# A nanobody on a bacterial acetyltransferase: reading the interface one mutant at a time

Our target is a GNAT-family acetyltransferase from Brevibacterium, a member of a large family of enzymes that move an acetyl group from acetyl-CoA onto other molecules. The binder is a nanobody, and both chains are numbered straight through from their first residue.

Target sequence: MTPELRITDLIPSLQQLVDLYDSVGWLAYTRDPEALAASVAGSQWLRSAWCGESLIGLIRILTDGHTIAYLQDILVHPEEQRTGVGKALMAEAADAFSHVRQFVLITDDEERQQSFYRACGFSTAAENNIHAFVKSQ

Starting nanobody, our first parent sequence: QVKLEESGGGLVQAGGSLRLSCAASGSTSSLKDMGWFRQAPGKEREFVADIRLSSGSTYYADSVKGRFTIYRDNYKNTVYLQMNSLKPEDTAVYYCNAPPKVPGPDYWGQGTQVTVSS

A model of the two together, with the target as the first chain:
């Protein structure tokens, strides 16, 4: 029996968020659960992915709703990572933000992450003759 | 890709000192913080200390405050954990940890054993 994948705009509980972020090893986020909750509450657009009552994925976007969508987090529970959940979450965002001028994210140089984003239709800023500036803090 | 390599673990008597080192290599410009966690047998991994690489600001778990000092090398991506006044309860595998600047999983070293005998 395989529970059906559901993607909703339901905001997960703090414990569900902590469990998901811990499962993928993003410990900087779970070390301060109050900051994680505040970050989720401060995000204008979110989709959660569920298998039964279990939170198995999340996509979190900062946006003004009109001109820019900045993808901050996309994560899928390790047990579900080869099941298409990440692409389904990204498809929700791509549909919702087809109208913005800037749909952007930053990521590291890990091949798996870059391959995922390319499969979702992204290309690098350099490939588009665009520069990105980052300030060290 | 970032690699973290710990060194400096060993056996020491209670009240003694050890210095752990963690050298980061690879895409080290992607790092914001470096620090240490530890795990005793049968227990969950726990935070020990970290340092913000840009500012040098430090944070410590309450259990090690006043006894442990974390600091960094100005020219290398190496951080150190000076452990003084060691107690048997400090016995654990110590792991170097570095969260990336971008969303993603933390980087971890392989761990170095610290054993404090009474």
């Amino acid at each position: 029996m395989t529970p059906e994948l559901r993607i909703t705009d339901l905001i997960p509980s703090l414990q569900q968020l902590v469990d998901l972020y811990d499962s993928v090893g993003w410990l900087a986020y779970t070390r301060d659960p109050e900051a994680l909750a505040a970050s989720v509450a401060g995000s204008q657009w979110l989709r959660s992915a569920w298998c039964g009552e279990s939170l198995i994925g999340l996509i979190r976007i900062l946006t003004d709703g009109h001109t820019i969508a900045y993808l901050q987090d996309i994560l899928v529970h390790p047990e579900e990572q080869r099941t298409g959940v990440g692409k389904a979450l990204m498809a929700e965002a791509a549909d919702a933000f087809s109208h913005v001028r800037q749909f952007v994210l930053i990521t590291d140089d890990e091949e798996r992450q870059q391959s995922f984003y390319r499969a979702c239709g992204f290309s690098t800023a350099a490939e588009n003759n665009i520069h990105a500036f980052v300030k060290s803090q | 890709q970032v690699k973290l390599e710990e060194s400096g673990g060993g056996l020491v008597q209670a009240g003694g000192s050890l210095r752990l080192s963690c050298a980061a290599s690879g895409s080290t410009s992607s790092l914001k913080d470096m620090g240490w966690f530890r795990q005793a047998p049968g227990k969950e991994r726990e935070f020990v200390a970290d340092i913000r690489l840009s500012s040098g600001s430090t944070y410590y778990a309450d259990s090690v405050k006043g006894r442990f000092t974390i600091y960094r090398d100005n020219y290398k991506n190496t951080v150190y954990l000076q452990m003084n006044s060691l107690k048997p309860e400090d016995t654990a595998v110590y792991y170097c940890n570095a969260p990336p600047k971008v969303p993603g999983p933390d980087y971890w070293g392989q761990g170095t054993q610290v054993t404090v005998s009474s």

The site centres on the target's stretch from V24 to R31, where W26, L27 and A28 offer a greasy surface and R31 a positive charge. Beside it lie the loop from I106 to E110, which carries acidic residues, and the chain's last two residues, S136 and Q137. At the start, the nanobody's D50 forms a salt bridge with R31, CDR3 covers W26, L27 and A28, and V102 rests on the 106–108 loop.

Everything here is computed: the complexes are predicted structures, and each verdict on binding comes from scoring their interfaces, not from an experiment.

## 1. Three mutations in CDR3

The first mutant carries K to Y at position 101, V to T at position 102 and G to K at position 104. It comes out behind the parent sequence in the prediction. In the parent, K101 hydrogen-bonds to the target's S136, V102 lies against I106, T107 and D108, and G104 just reaches W26. The mutant has no reliably placed interface to compare. Losing the lysine's hydrogen bond may contribute, but three mutations arrived together and none can be singled out. The parent stays.

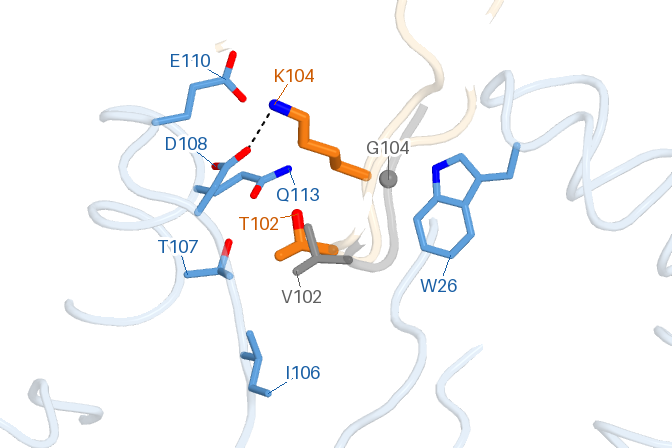
V to T at position 102 and G to K at position 104, near target residues W26, I106, T107, D108, E110 and Q113; old side chains are gray, new ones orange and target residues blue. Throughout, dashed lines are the polar contacts of just the one model drawn; the text goes by what most predictions agree on, which may be fewer bonds.

## 2. A single mutation at position 102

Next, V to A at position 102, alone. The modelled interface improves by a large margin. A102 still touches I106, T107 and D108, just as the valine did. Around it, the backbone of Q1 gains a hydrogen bond with the backbone of D109, P103 now reaches I106, and Y107 lies against E110. A plausible reading is that the smaller side chain lets the neighbouring residues sit closer to this loop. This mutant becomes the parent sequence.

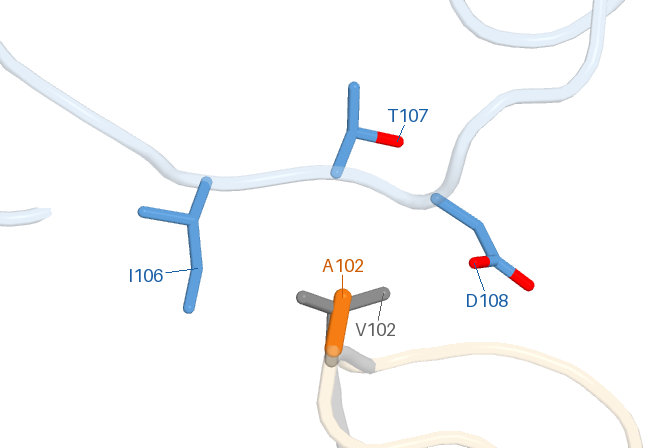
V to A at position 102, beside target residues I106, T107 and D108.

## 3. Mutations in CDR2 and CDR3

This mutant combines D to F at position 50, in CDR2, with P to A at position 99, in CDR3. Predicted binding is essentially unchanged. D50's salt bridge with R31 is gone, but F50 lies against the same arginine, and the binder's D33 now makes a salt bridge with it. A99 only grazes A28, which P99 had covered. The likely reason for the draw is that R31 still has a negative partner, now D33. The binder's R52 also ends up near R31, positive beside positive. The parent is kept.

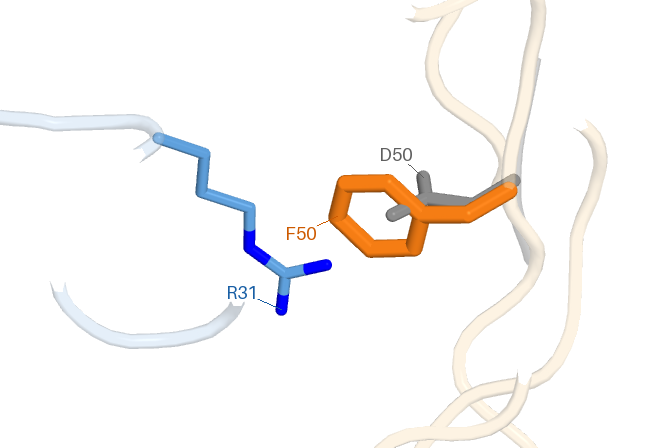
D to F at position 50, facing target residue R31.

## 4. Position 50 again, with position 106

Here D to F at position 50 is paired with D to M at position 106, in CDR3. The pair is predicted to be strongly damaging. In the parent, the backbone of D106 hydrogen-bonds with the backbone of G25, while its side chain bonds to the backbone of L27 and A28 and also lies against L27. Methionine cannot replace those side-chain hydrogen bonds, which may matter. Still, the model gives no dependable placement for the mutant, so its contacts cannot settle the question. The parent stays.

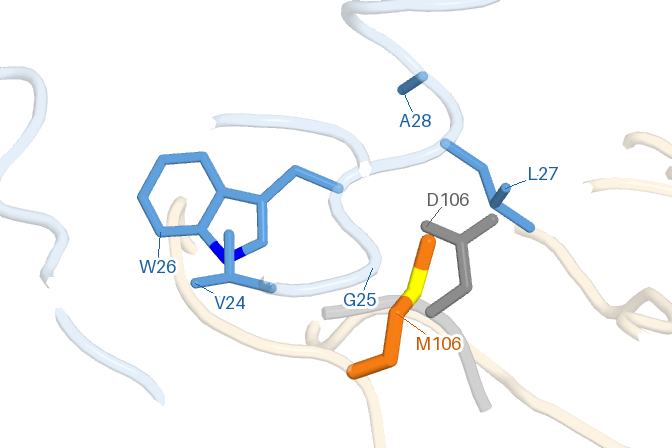
D to M at position 106, near target residues V24, G25, W26, L27 and A28.

## 5. A single mutation at position 99

Now P to G at position 99, on its own. The modelled interaction gets weaker. P99 had covered A28; G99 makes no lasting contact with the target. Y107 also loses its hydrogen bond to D108, although the framework residue F37 picks up contact with L27. Glycine is the most flexible residue, so a looser CDR3 is a reasonable suspect. The parent is unchanged.

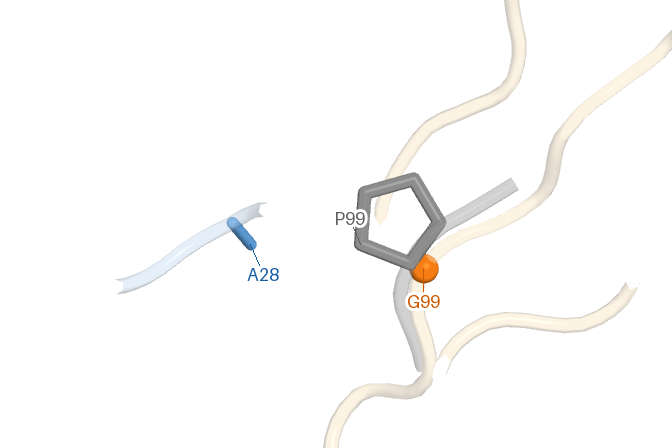
P to G at position 99, facing target residue A28.

## 6. Mutations at positions 52, 102 and 104

R to K at position 52, A to N at position 102 and G to A at position 104 come together. This mutant falls far behind in the prediction. Before the change, R52 and G104 sat at the margins, near Q137 and near W26 and Q113 respectively, while A102 was in full contact with I106, T107 and D108. Asparagine is larger and more polar than alanine, a possible problem beside I106. With no trustworthy pose and three mutations at once, that remains a suspicion. The parent carries on.

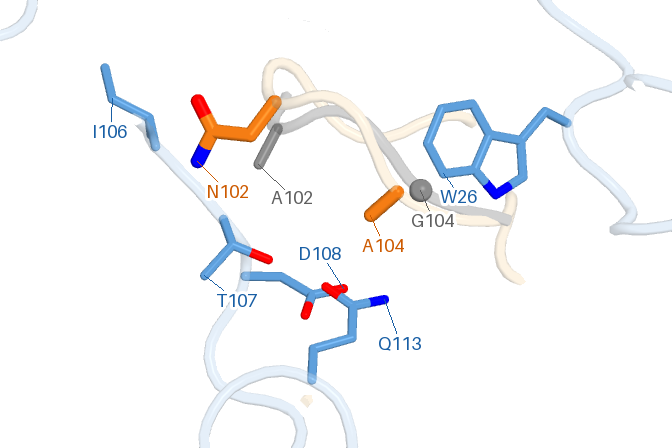
A to N at position 102 and G to A at position 104, near target residues W26, I106, T107, D108 and Q113.

## 7. Three CDR3 prolines

Three prolines change at once: P to A at position 99, P to S at position 103 and P to A at position 105. The modelled interface deteriorates badly. S103 gains hydrogen bonds to Y29, Q72 and D73, yet loses contact with I106. A105 still touches G25 but no longer W26, and Y107 loses its hydrogen bond to D108. R52 does gain contact with Q137. The likely lesson is that new polar bonds do not make up for lost nonpolar cover, though the shares of the three mutations cannot be separated. The parent stays.

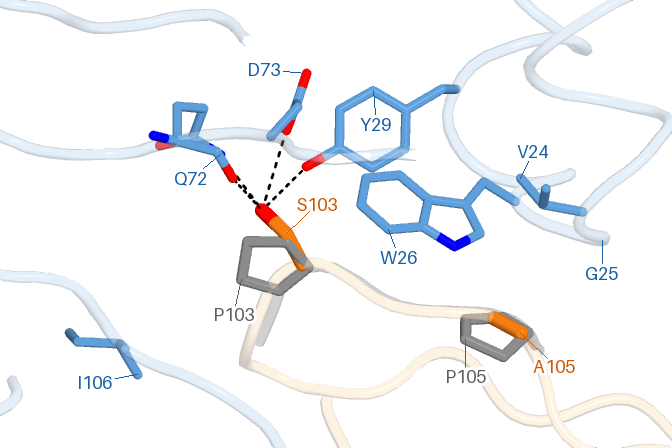
P to S at position 103 and P to A at position 105, near target residues V24, G25, W26, Y29, Q72, D73 and I106.

## 8. Positions 59, 99 and 102

This mutant has Y to W at position 59, in CDR2, with P to I at position 99 and A to S at position 102. It is predicted to be severely damaging. Y59 had no lasting contact with the target, whereas P99 covered A28 and A102 sat on the 106–108 loop. Serine is nearly as small as alanine but polar, which may suit I106 less well. No reliable pose emerges, so the contacts cannot say which mutation does the harm. The parent is retained.

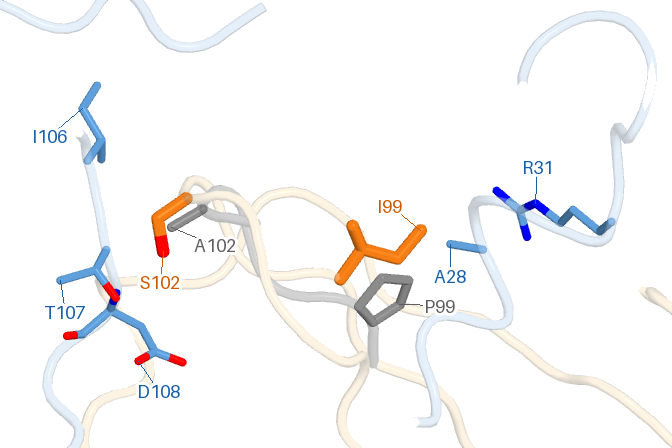
A to S at position 102 and P to I at position 99, near target residues A28, R31, I106, T107 and D108.

## 9. Positions 30, 100 and 106

S to D at position 30, in CDR1, joins P to N at position 100 and D to H at position 106, both in CDR3. Predicted binding is sharply reduced. S30 and P100 only brush D108, while D106 holds G25, L27 and A28 through its hydrogen bonds. An aspartate at position 30 would bring negative charge towards the target's own D108, a likely source of repulsion. The mutant has no dependable pose, and the three effects cannot be told apart. The parent remains.

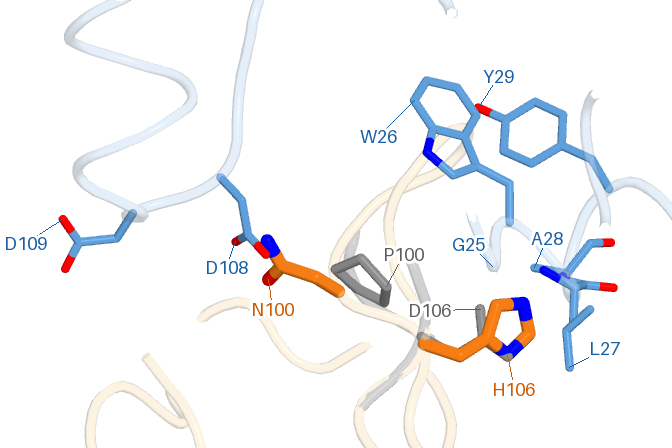
D to H at position 106 and P to N at position 100, laid onto the earlier design's pose, near target residues G25, W26, L27, A28, Y29, D108 and D109.

## 10. Positions 50, 99 and 106 together

Now D to F at position 50, P to A at position 99 and D to M at position 106 appear in one mutant. It comes out ahead in the prediction, by a plain margin. F50 lies against R31 and D33 forms the salt bridge, as in mutant 3. M106 keeps the backbone hydrogen bond with G25 and spreads over L27, A28 and R31, a good match for a nonpolar side chain. There are losses: hydrogen bonds from Q1 and S27 to D109, and from Y107 to D108.

The comparisons teach more than the contacts. Mutant 4 lacked only the change at position 99 and failed, so A99 matters when F50 and M106 are present. Mutant 3 lacked only M106 and merely drew level. This is the new parent sequence.

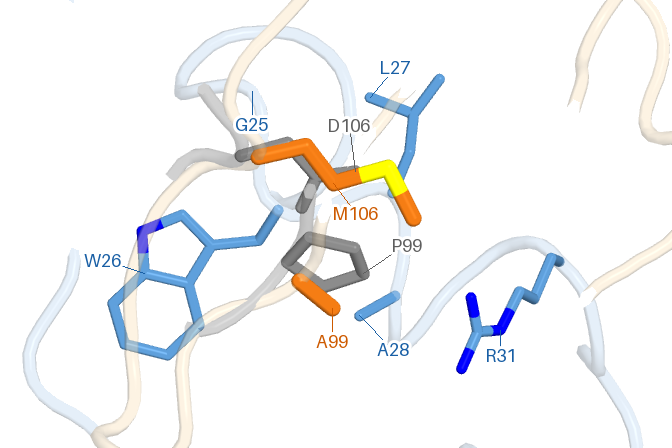
D to M at position 106 and P to A at position 99, near target residues G25, W26, L27, A28 and R31.

## 11. Positions 54 and 99

Two mutations: S to Y at position 54, in CDR2, and A to V at position 99. The mutant comes out behind. S54's side chain had bonded to the backbone of Q137; Y54 still touches S136 and Q137 but loses that bond. V99 covers A28 more fully, while M106 lets go of R31. Perhaps the bulkier V99 shifts its neighbour M106, but the two mutations cannot be separated. The parent stays.

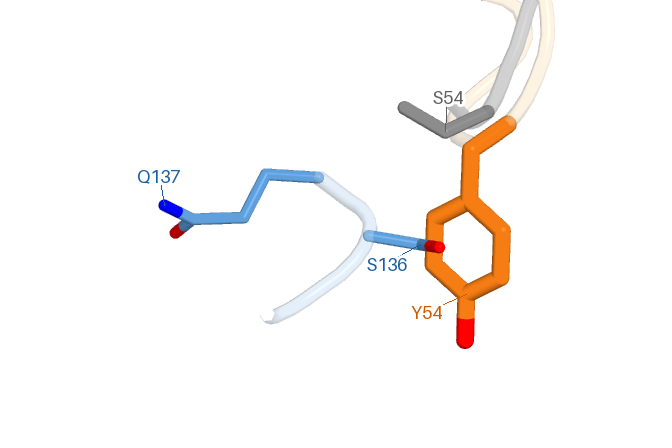
S to Y at position 54, near target residues S136 and Q137.

## 12. A single mutation at position 33

D to N at position 33, in CDR1, is tested alone. It is predicted to be heavily damaging. In the parent, D33 makes the salt bridge with R31. Asparagine is similar in size but uncharged, so the loss of that charge pairing is the natural explanation, even though the mutant has no reliable pose of its own. The parent is kept.

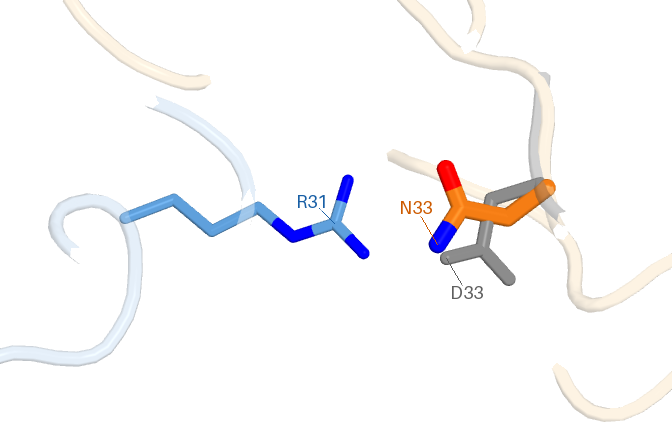
D to N at position 33, laid onto the earlier design's pose, facing target residue R31.

## 13. Positions 33, 103 and 104

D to S at position 33 comes with P to N at position 103 and G to E at position 104. The modelled interaction gets much weaker. Serine, like asparagine, cannot supply the charge that R31 pairs with, and that alone could account for much of the drop. P103's cover of W26 and I106 is altered too, so positions 103 and 104 cannot be judged from this mutant. The parent stands.

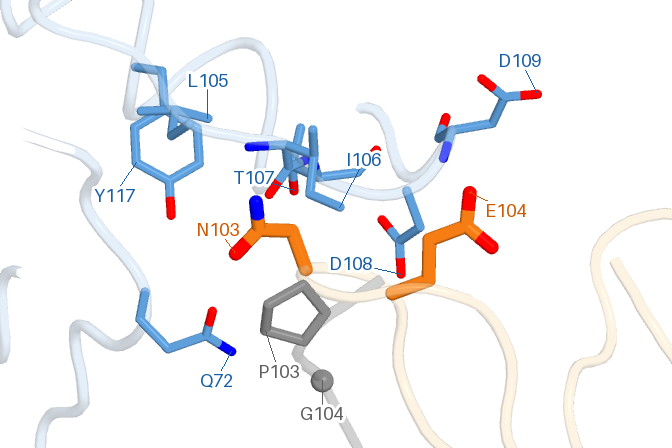
P to N at position 103 and G to E at position 104, laid onto the earlier design's pose, near target residues Q72, L105, I106, T107, D108, D109 and Y117.

## 14. A single mutation at position 103

P to Y at position 103, alone, is next. The modelled interface deteriorates by a large margin. P103 lies against W26 and I106. Tyrosine is aromatic and might look at home beside a tryptophan, but it is much larger than proline and may simply not fit. No dependable pose is available to confirm that. The parent continues.

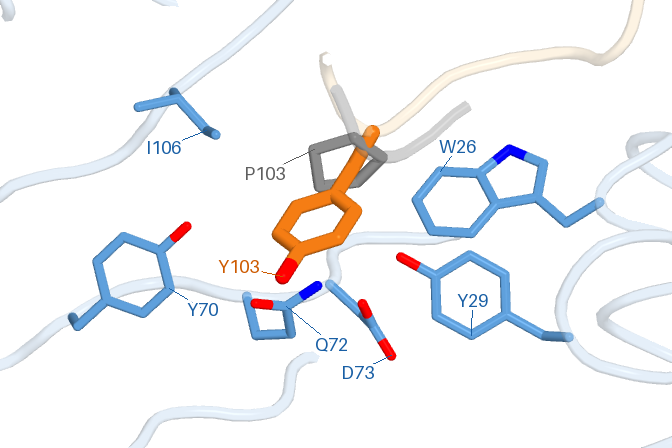
P to Y at position 103, laid onto the earlier design's pose, near target residues W26, Y29, Y70, Q72, D73 and I106.

## 15. Positions 32 and 52

This mutant joins K to N at position 32, in CDR1, and R to K at position 52, in CDR2. Predicted binding is improved, plainly though not hugely. On paper some contacts vanish: K32's hydrogen bond to the backbone of Q137, and S54's as well. In return, K101 bonds to S136. K52 still lies against Q137 but no longer sits close to R31, so relief from like-charge repulsion is a plausible cause. The two mutations were not tested apart. This mutant becomes the parent sequence.

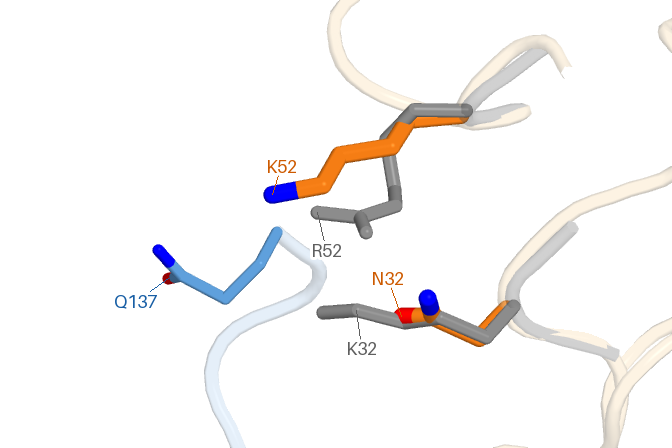
R to K at position 52 and K to N at position 32, near target residue Q137.

## 16. A single mutation at position 55

Last comes S to I at position 55, in CDR2. It is predicted to be tolerated, with no real change either way. S55 only skims Q137, while I55 rests firmly against it. Q137 is the final residue of the target chain shown and may be mobile, so extra contact there could be worth little. The parent is not replaced.

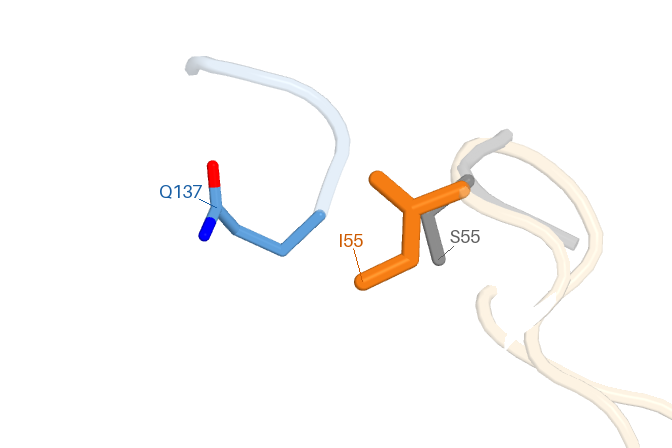
S to I at position 55, near target residue Q137.

## What this target wants from a binder

Mutant 15 is therefore the overall best, predicted to be far better than the starting nanobody. It differs from the start by N32, F50, K52, A99, A102 and M106.

Final sequence: QVKLEESGGGLVQAGGSLRLSCAASGSTSSLNDMGWFRQAPGKEREFVAFIKLSSGSTYYADSVKGRFTIYRDNYKNTVYLQMNSLKPEDTAVYYCNAAPKAPGPMYWGQGTQVTVSS

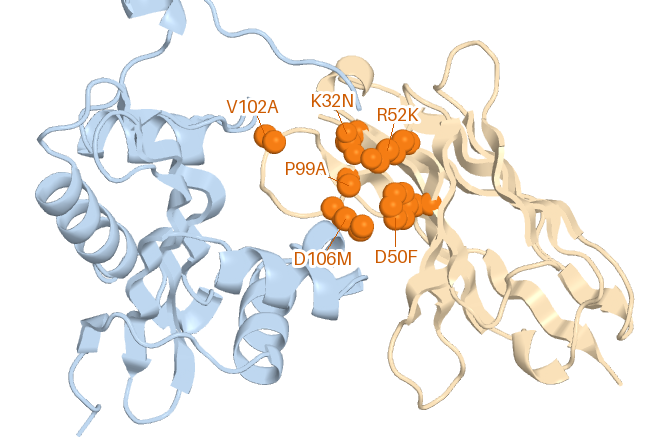
The whole final complex, with the target in pale blue, the binder in pale orange and the side chains that differ from the start as orange spheres.

The predictions favor a negative charge for R31, with nonpolar contact around it. In the final design D33 supplies the charge and F50 the contact. Once F50 is in place, position 33 should stay acidic: asparagine alone is damaging there.

Over W26, L27 and A28, they favor compact, nonpolar CDR3 residues. P103 looks hard to replace: tyrosine fails alone, and serine and asparagine fail in company. P105 covers G25 and W26, but was changed only alongside other prolines. M106 suits L27 and A28 when F50 and A99 accompany it. At position 99, alanine works in that setting, glycine weakens the parent that still had D50 and D106, and valine and isoleucine appear only in losing combinations.

Against the 106–108 loop, position 102 favors alanine. It clearly beats valine, while threonine, serine and asparagine all lose, though never alone. Extra negative charge near D108 looks risky, on the evidence of one combined mutant.

At S136 and Q137, K101 and K52 serve well, and more bulk at position 55 brings no gain. Finally, it pays to keep positive side chains away from R31, a lesson that rests on inference from a paired change.